Biochemist: What are we starting from?
The target, an anti-sigma factor antagonist from a Clostridiales bacterium: MQKTTMRALCIALEGELDHHNTEAIRQQLDRAIARSRGNLILDFAQVTLMDSSGIGLLIGRYKKLKEKGMRLFVKNVNPYVDKLFRMSGLYSIIEKIS
The starting nanobody: QVQLVESGGGLVQVGGSLRLSCVVSGSAFNAFINGWYRQAPGKRREMVADIFITGEKYYAGSVKGRFTISRDNAKKTSYLQMNNVKPEDTGVYYCRLFSLTDYWGQGTQVTVSS

A model of the two together, with the target as the first chain:
């Protein structure tokens, strides 16, 4: 198991993660991942709404991180978003942390 | 290679029904989510329906109760059953596959006429 002592990159997401909003967030995250030397933590505390496009955003970021040997974590996941993650099978590739 | 091919579009009268199909070629059909989107002229593409790997389904408010998403794993096909169609349902319908790679079909036109 890769032991990460490097500073993880933590990015707070806000608002609605839907088809209309995820493209801008995707570009922001892709730029950050390209420069990152550590794992990515996405903070969902301020996420108000999420649909399948938000799930797709996470899947795509997982793939990019995996190509660099890095992992994707999520925190502050409310019960609604948590249910979406479970229904999609997303926890097979990402990890919830506290 | 993964390709998504929509079919079943065409002209349908207000109040009528139409079934769209999305056939997935390649090994990616068992994705996290199979989705349907639509784009009306001059509007942004919007989500219509999703079916999750667990079999659970989600719909846009504007189509809830009228449209049904389903899938047949043996045929590698997802379906959108459109009932009681309205003029605002007119647009190009795209299937989307949420796999490790995000795939889109090329679209099929649905036109609702009075």
């Amino acid at each position: 198991m890769q032991k990460t002592t490097m500073r993880a990159l933590c990015i707070a997401l806000e608002g609605e993660l839907d088809h209309h909003n995820t493209e801008a967030i995707r570009q922001q995250l892709d730029r950050a991942i390209a420069r990152s030397r550590g794992n990515l933590i996405l903070d969902f505390a301020q996420v108000t709404l999420m649909d399948s496009s938000g799930i797709g955003l996470l899947i795509g970021r997982y793939k990019k991180l995996k190509e660099k040997g890095m992992r994707l974590f999520v925190k502050n996941v409310n019960p609604y978003v948590d249910k979406l993650f479970r229904m999609s099978g997303l926890y097979s590739i990402i990890e919830k942390i506290s | 290679q993964v390709q998504l091919v929509e079919s079943g579009g065409g002209l349908v009268q207000v109040g009528g029904s139409l079934r769209l199909s999305c056939v997935v070629s390649g090994s990616a059909f068992n994705a996290f989510i199979n989705g349907w989107y639509r784009q009306a002229p001059g509007k942004r593409r919007e989500m219509v329906a999703d079916i999750f790997i667990t079999g659970e389904k989600y719909y846009a408010g504007s189509v809830k109760g009228r449209f049904t998403i389903s899938r047949d794993n043996a045929k590698k096909t997802s379906y959108l059953q459109m009932n009681n169609v309205k003029p605002e349902d007119t647009g190009v319908y795209y299937c989307r596959l949420f796999s490790l790679t995000d795939y889109w079909g090329q679209g099929t036109q649905v036109t609702v006429s009075s």

Structural biologist: Every structure and binding effect here is a prediction; nothing is measured. Numbering runs sequentially along each chain, without an antibody scheme. The nanobody's CDR2 lies against the target's helical Leu84, Met87 and Ser88. CDR3 reaches along the target's Ser52 to Lys63, and CDR1 bridges the two regions. The framework also meets the target's His19, His20, Ser52 and Ser53. This design is our first reference.

Biochemist: What does F98D+T101I do?

Structural biologist: It is predicted to destabilize the complex severely, leaving no reliable pose. In the reference's CDR3, Phe98 covers the target's Ser52, Ser53 and Gly56, and Thr101 hydrogen-bonds to its Lys63. Burying aspartate is probably costly, and isoleucine cannot make that bond.

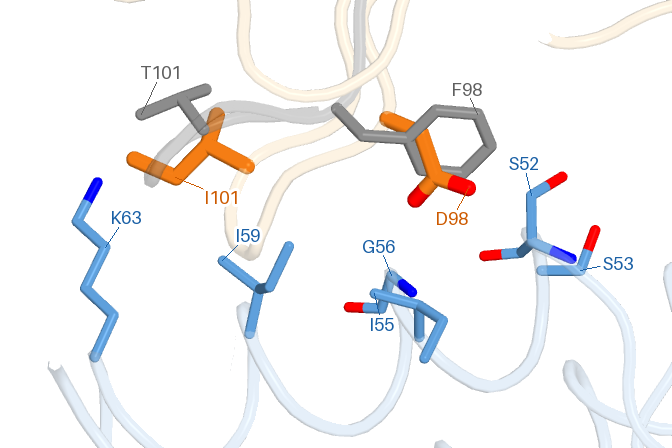
F98D+T101I is overlaid on the reference pose near target Ser52, Gly56 and Lys63, with old side chains gray, new ones orange and target residues blue. Here and below, any dashes link polar atoms that lie close in one sampled model; only those that persist from model to model count as bonds in the text.

Biochemist: And N34M+F52Y?

Structural biologist: Computed binding goes up sharply, and this mutant becomes the reference. Tyr52 in CDR2 keeps phenylalanine's contacts with the target's Leu84, Met87 and Ser88, while CDR1 position 34 has no persistent target contact either way. The nanobody's Phe32 gains target Ser88, and its Arg44 loses a hydrogen bond to the backbone of target His20. These small shifts don't explain so large a gain.

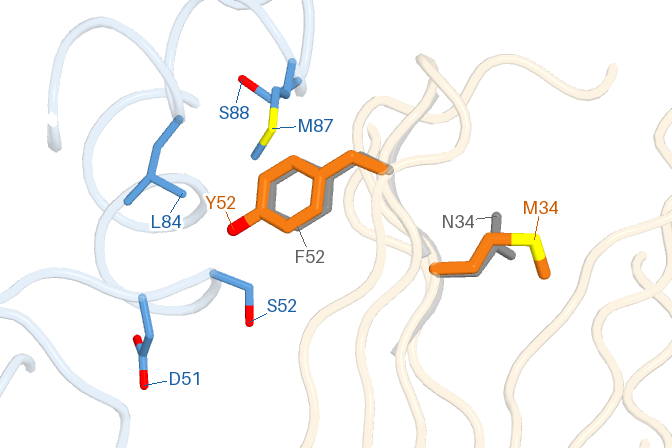
N34M+F52Y is shown with target Leu84, Met87 and Ser88.

Biochemist: How about I53R+Y58I+F98L?

Structural biologist: That is predicted to strengthen binding, so all three carry into the new reference. Leu98 trades the target's Ser52 for Ile55 and Ile59 while keeping Gly56, plausibly a better hydrophobic match. Neighboring Leu100 gains target Ile93 and a backbone hydrogen bond to Lys63. In CDR2, Arg53 retains isoleucine's backbone bond to target Met87 and contact with Ser88, whereas Ile58 largely gives up tyrosine's hold on Leu84 and Met87. No single mutation can take the credit.

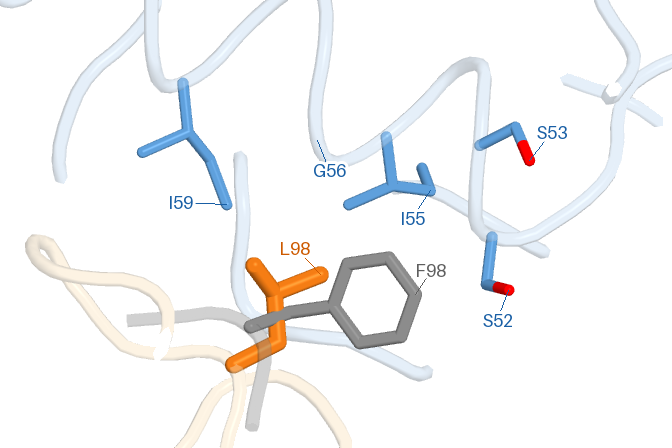
F98L is shown beside target Ile55, Gly56 and Ile59.

Biochemist: What happens with S99G+L100Y?

Structural biologist: The predicted effect is negative. Tyr100 preserves leucine's contacts with the target's Tyr62, Ile93 and Lys63, and position 99 still just grazes its Ile59, so the contacts offer no explanation. Glycine may loosen CDR3, or the ring may fit less well.

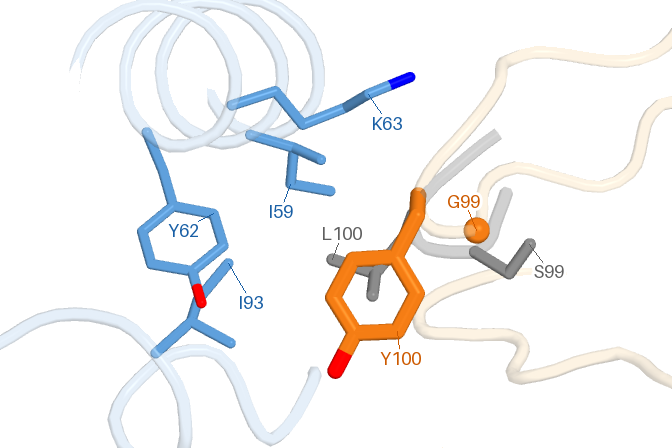
S99G+L100Y is shown with target Ile59, Tyr62, Lys63 and Ile93.

Biochemist: What about F29Y+T54N?

Structural biologist: Computed binding is essentially unchanged, and the reference stays. CDR1 position 29 makes no lasting target contact with either ring. Asn54 in CDR2 still rests against the target's Met87 and pairs with it backbone to backbone. It loses threonine's side-chain hydrogen bond to that backbone, which therefore looks dispensable.

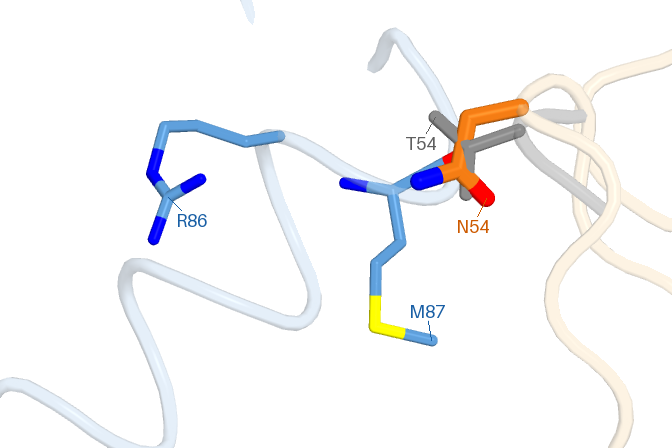
T54N is shown next to target Arg86 and Met87.

Biochemist: And I33D+R96K?

Structural biologist: The pair is expected to hurt badly, and no dependable pose emerges. The reference's Ile33 in CDR1 sits against the target's Ser52 and Ile55, while its Arg96 in CDR3 only brushes that serine. A charge beside nonpolar Ile55 is the likelier culprit, though neither mutation appears alone.

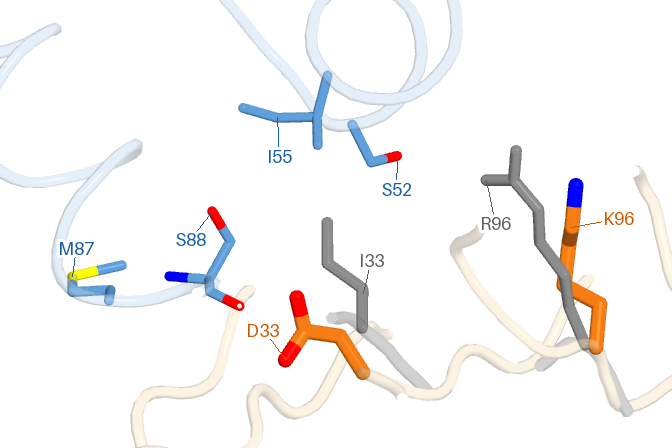
I33D+R96K is overlaid on the reference pose near target Ser52 and Ile55.

Biochemist: How does A31T+Y52D fare?

Structural biologist: Computed binding falls steeply, with the placement uncertain. The nanobody's Ala31 in CDR1 has no stable target contact to lose, but its Tyr52 covers the target's Leu84, Met87 and Ser88. Aspartate would presumably shed water there with little in return.

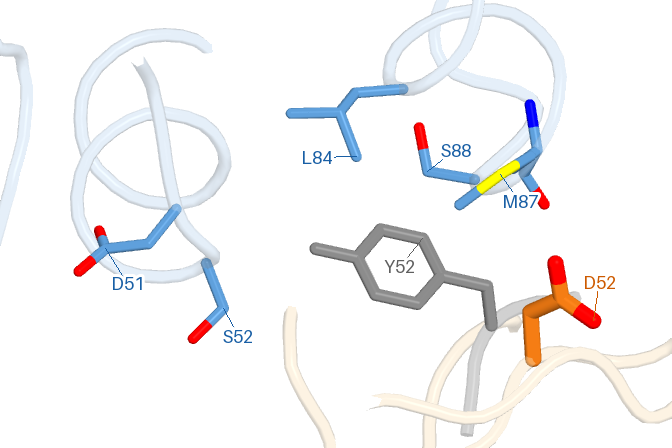
Y52D is overlaid on the reference pose by target Leu84, Met87 and Ser88.

Biochemist: What does F32L+D50S+Y52S give?

Structural biologist: A strongly negative predicted effect, again without a trustworthy pose. The reference's Phe32 spans the target's Ile59, Ser88, Gly89, Leu90 and Ile93, and its Asp50 in CDR2 hydrogen-bonds to target Ser52. Shrinking both, along with the nanobody's Tyr52, probably strips away too much contact.

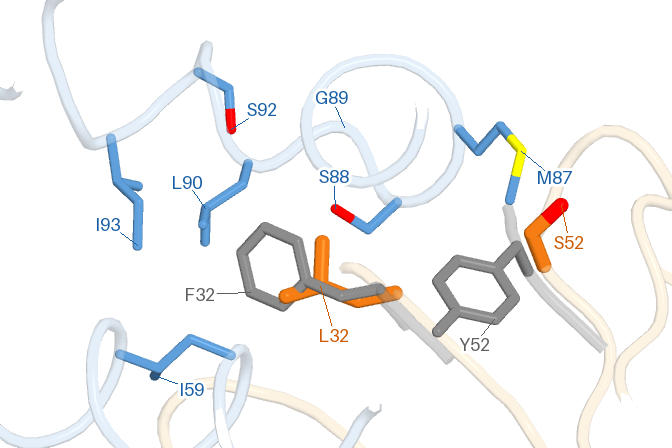
F32L+Y52S is overlaid on the reference pose near target Ile59, Met87, Ser88 and Ile93.

Biochemist: And T54I+L98V?

Structural biologist: It is predicted to weaken binding greatly. Val98 reaches only the target's Ile55, losing Gly56 and Ile59. Ile54 still touches target Met87, but the hydrogen bonds to it from nanobody positions 53 and 54 vanish, and Leu100 leaves target Tyr62. Despite new framework contacts, both loops seem to sit less snugly.

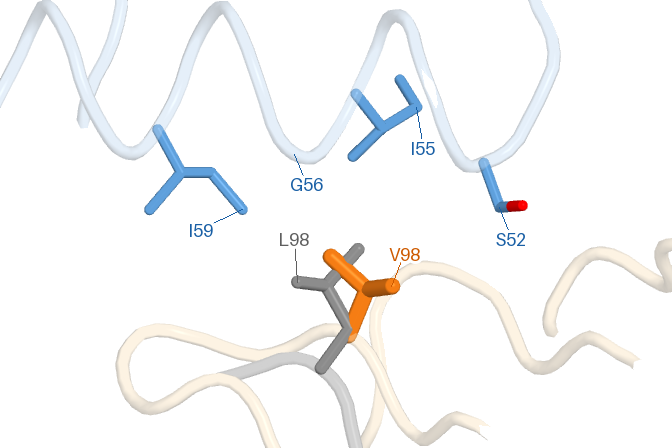
L98V is shown with target Ile55, Gly56 and Ile59.

Biochemist: What about I33V+Y52F+T54N?

Structural biologist: The predicted effect is about neutral, so we keep the reference. Val33 holds target Ser52 but loses Ile55, Phe52 matches tyrosine's contacts, and Asn54 keeps its backbone bond to target Met87. The nanobody's Leu100 loses target Ile93, while its framework gains contacts with His19, His20 and Ser53. Unless those gains mask a cost, the tyrosine hydroxyl matters little.

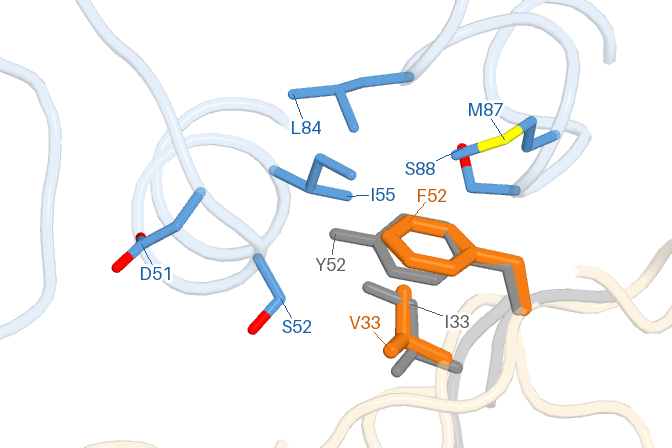
I33V+Y52F is shown near target Ser52, Ile55, Leu84 and Met87.

Biochemist: And F32L+Y52Q?

Structural biologist: This is expected to hurt a great deal, and the mutant has no convincing pose. Both nanobody rings flanking the target's Ser88 are gone. Leucine probably covers less of the patch at target Ile59 and Leu90, and polar glutamine may suit Leu84 and Met87 poorly.

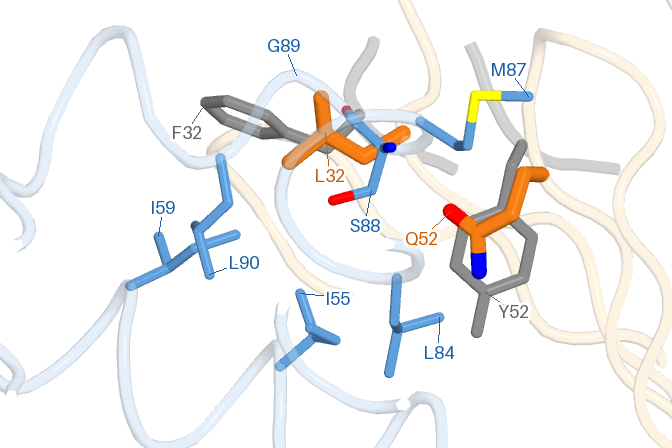
F32L+Y52Q is overlaid on the reference pose by target Ile59, Leu84, Met87 and Leu90.

Biochemist: How does D50S+T54K+I58V compare?

Structural biologist: Computed binding goes down. Ser50 loses aspartate's hydrogen bond to the target's Ser52, although the nanobody's Arg96 picks one up. Val58 drops a faint contact with target Leu84. Lys54 keeps the backbone pairing with target Met87 but lacks threonine's side-chain bond. Asparagine does without that bond too, so I suspect the missing aspartate or the added lysine charge.

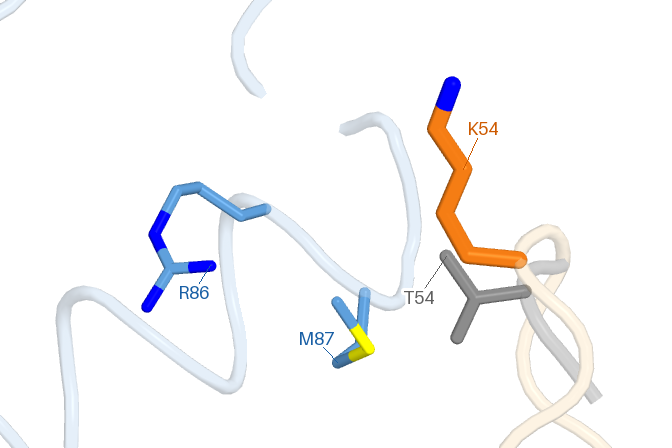
T54K is shown beside target Arg86 and Met87.

Biochemist: What about Y52A+T54Y+S99T?

Structural biologist: It is predicted to destabilize the complex. Ala52 still touches the target's Met87 and Ser88 but falls short of Leu84. Tyr54 keeps the backbone bond to target Met87, and Thr99, like serine, skims target Ile59. Lost coverage of Leu84 may be the cost, yet a pose survives without a ring at 52.

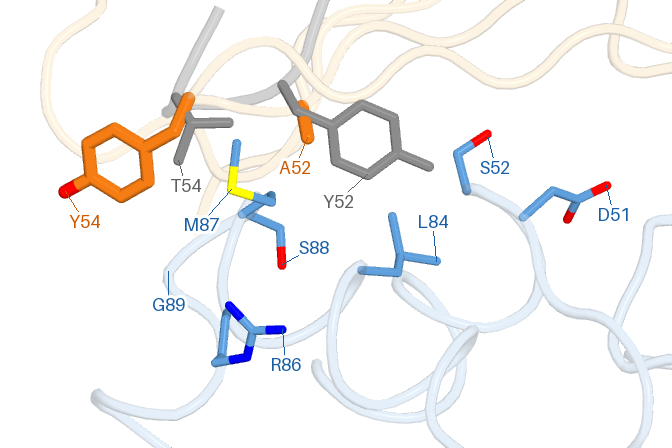
Y52A+T54Y is shown with target Leu84, Arg86, Met87 and Ser88.

Biochemist: And T54V+L98F+L100V?

Structural biologist: Computed binding drops heavily, and no pose can be trusted. Valine removes the nanobody's hydroxyl beside target Met87 and shortens the CDR3 side chain that reaches target Tyr62 and Ile93. Phe98 is compatible with a pose in the starting design, so suspicion falls more on the valines.

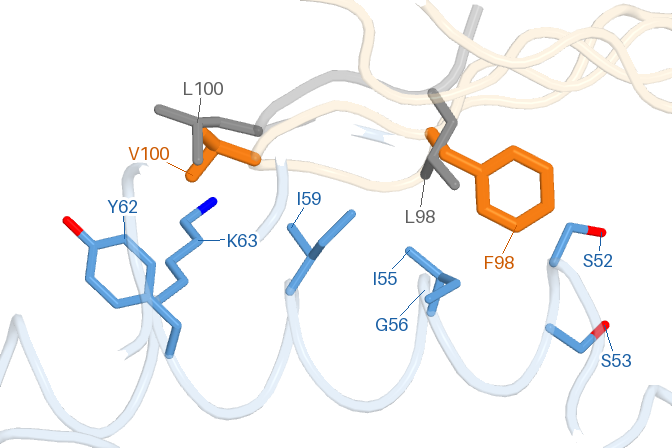
L98F+L100V is overlaid on the reference pose near target Ile55, Ile59, Tyr62 and Lys63.

Biochemist: What does Y52N+E56D+T101N do?

Structural biologist: The predicted effect is strongly negative, with no settled pose. The reference's Tyr52 and Glu56 in CDR2 both lean on the target's Met87, while its Thr101 hardly meets target Lys63. Shorter polar side chains probably leave that methionine poorly covered.

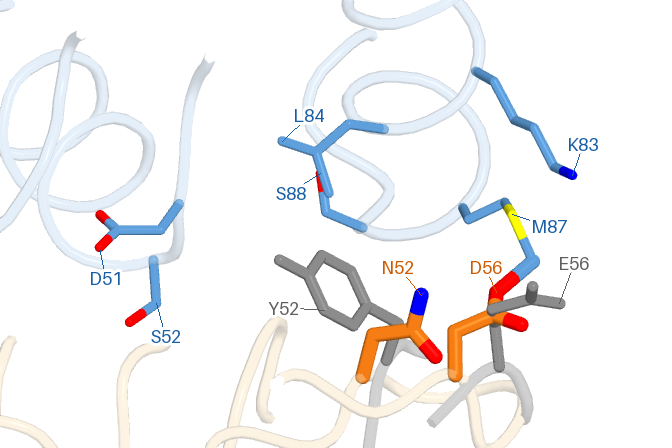
Y52N+E56D is overlaid on the reference pose by target Leu84, Met87 and Ser88.

Biochemist: And Y52F+R53Q?

Structural biologist: It is predicted to weaken binding substantially. Yet Phe52 and Gln53 keep their predecessors' contacts with the target's Leu84, Met87 and Ser88. Only the contact between nanobody Leu100 and target Ile93 disappears. The neutral I33V+Y52F+T54N mutant shares that loss and Phe52, which points tentatively to glutamine, but the contacts don't say why.

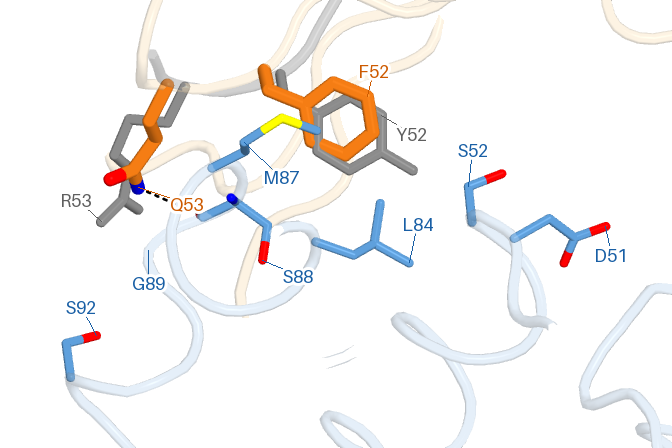
Y52F+R53Q is shown with target Leu84, Met87 and Ser88.

Biochemist: How about F32Y+E56D?

Structural biologist: That is expected to hurt. Tyr32 keeps the target's Ile59, Ser88 and Gly89 but loses Leu90 and Ile93, and the nanobody's Leu100 also loses Ile93. Asp56 still touches target Met87. The added hydroxyl may be unwelcome in that hydrophobic patch.

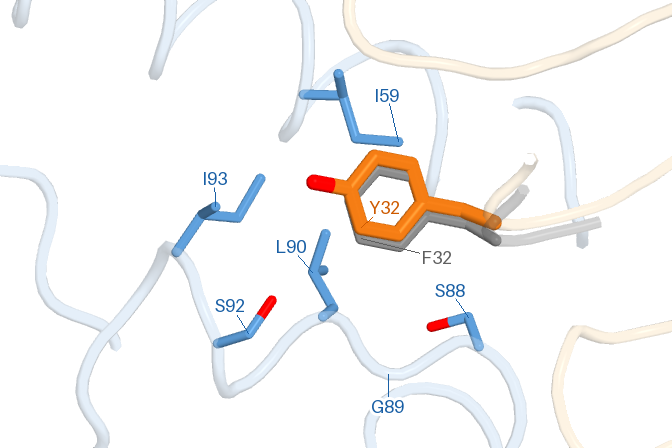
F32Y is shown near target Ile59, Leu90 and Ile93.

Biochemist: What happens with I33V+S99V+L100V?

Structural biologist: Computed binding goes down a long way. Val100 touches the target's Lys63 but loses the backbone bond to it, along with Tyr62 and Ile93. Val99 only glances off target Ile59, and Val33 again loses target Ile55. Since I33V also occurs in a neutral mutant, the CDR3 changes look more responsible.

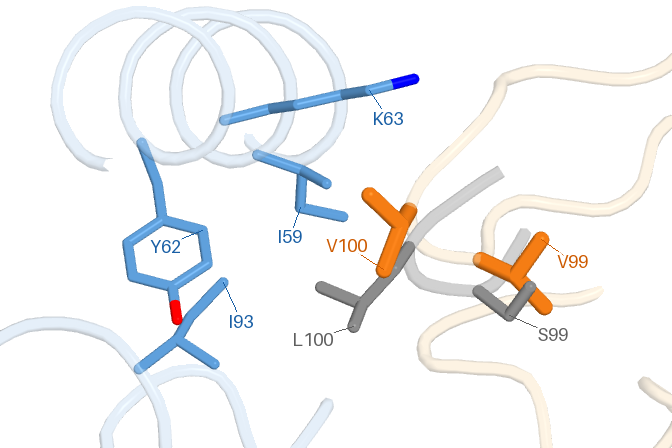
S99V+L100V is shown with target Ile59, Tyr62, Lys63 and Ile93.

Biochemist: And Y52F+R53K+T101D?

Structural biologist: The predicted effect is negative. Phe52 and Lys53 preserve the CDR2 contacts, and Asp101 turns threonine's marginal contact with the target's Lys63 into a salt bridge. However, the nanobody's Leu100 loses both its backbone bond to that lysine and its contact with target Ile93. The new charge pair apparently doesn't compensate.

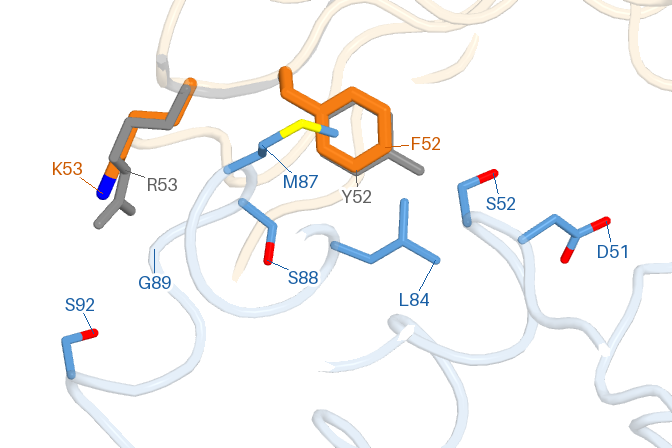
Y52F+R53K is shown beside target Leu84, Met87 and Ser88.

Biochemist: Which design comes out best overall?

Structural biologist: The reference carrying N34M+F52Y+I53R+Y58I+F98L. It is predicted to bind far more strongly than the starting design, with a confidently modelled interface.
Its sequence: QVQLVESGGGLVQVGGSLRLSCVVSGSAFNAFIMGWYRQAPGKRREMVADIYRTGEKIYAGSVKGRFTISRDNAKKTSYLQMNNVKPEDTGVYYCRLLSLTDYWGQGTQVTVSS

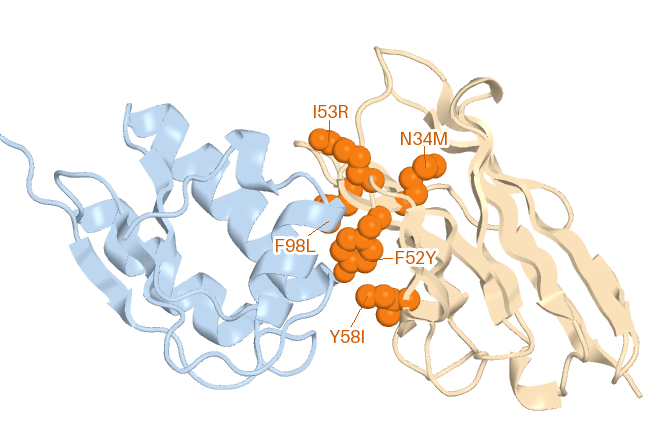
The final complex shows the target in pale blue and the nanobody in pale orange, with side chains that differ from the start as orange spheres.

Biochemist: So what does this target want from a binder?

Structural biologist: With mutations always grouped, single-position preferences are inferences. The predictions favor nonpolar coverage of the target's helices: Phe32 against Ile59, Leu90 and Ile93, Leu98 against Ile55, Gly56 and Ile59, and Leu100 against Tyr62 and Ile93. They also favor an aromatic at nanobody position 52 over target Leu84 and Met87, and isoleucine or valine at 33.

Around that core, they favor backbone hydrogen bonds from nanobody positions 53 and 54 to target Met87 and from 100 to target Lys63, with arginine at 53 and threonine or asparagine at 54. The nanobody's Asp50 and Tyr37 supply partners for target Ser52. They disfavor aspartate at nanobody position 33 or 98, polar nonaromatic residues at 52, valine at 98 or 100, and gaining a peripheral salt bridge at the expense of core contacts.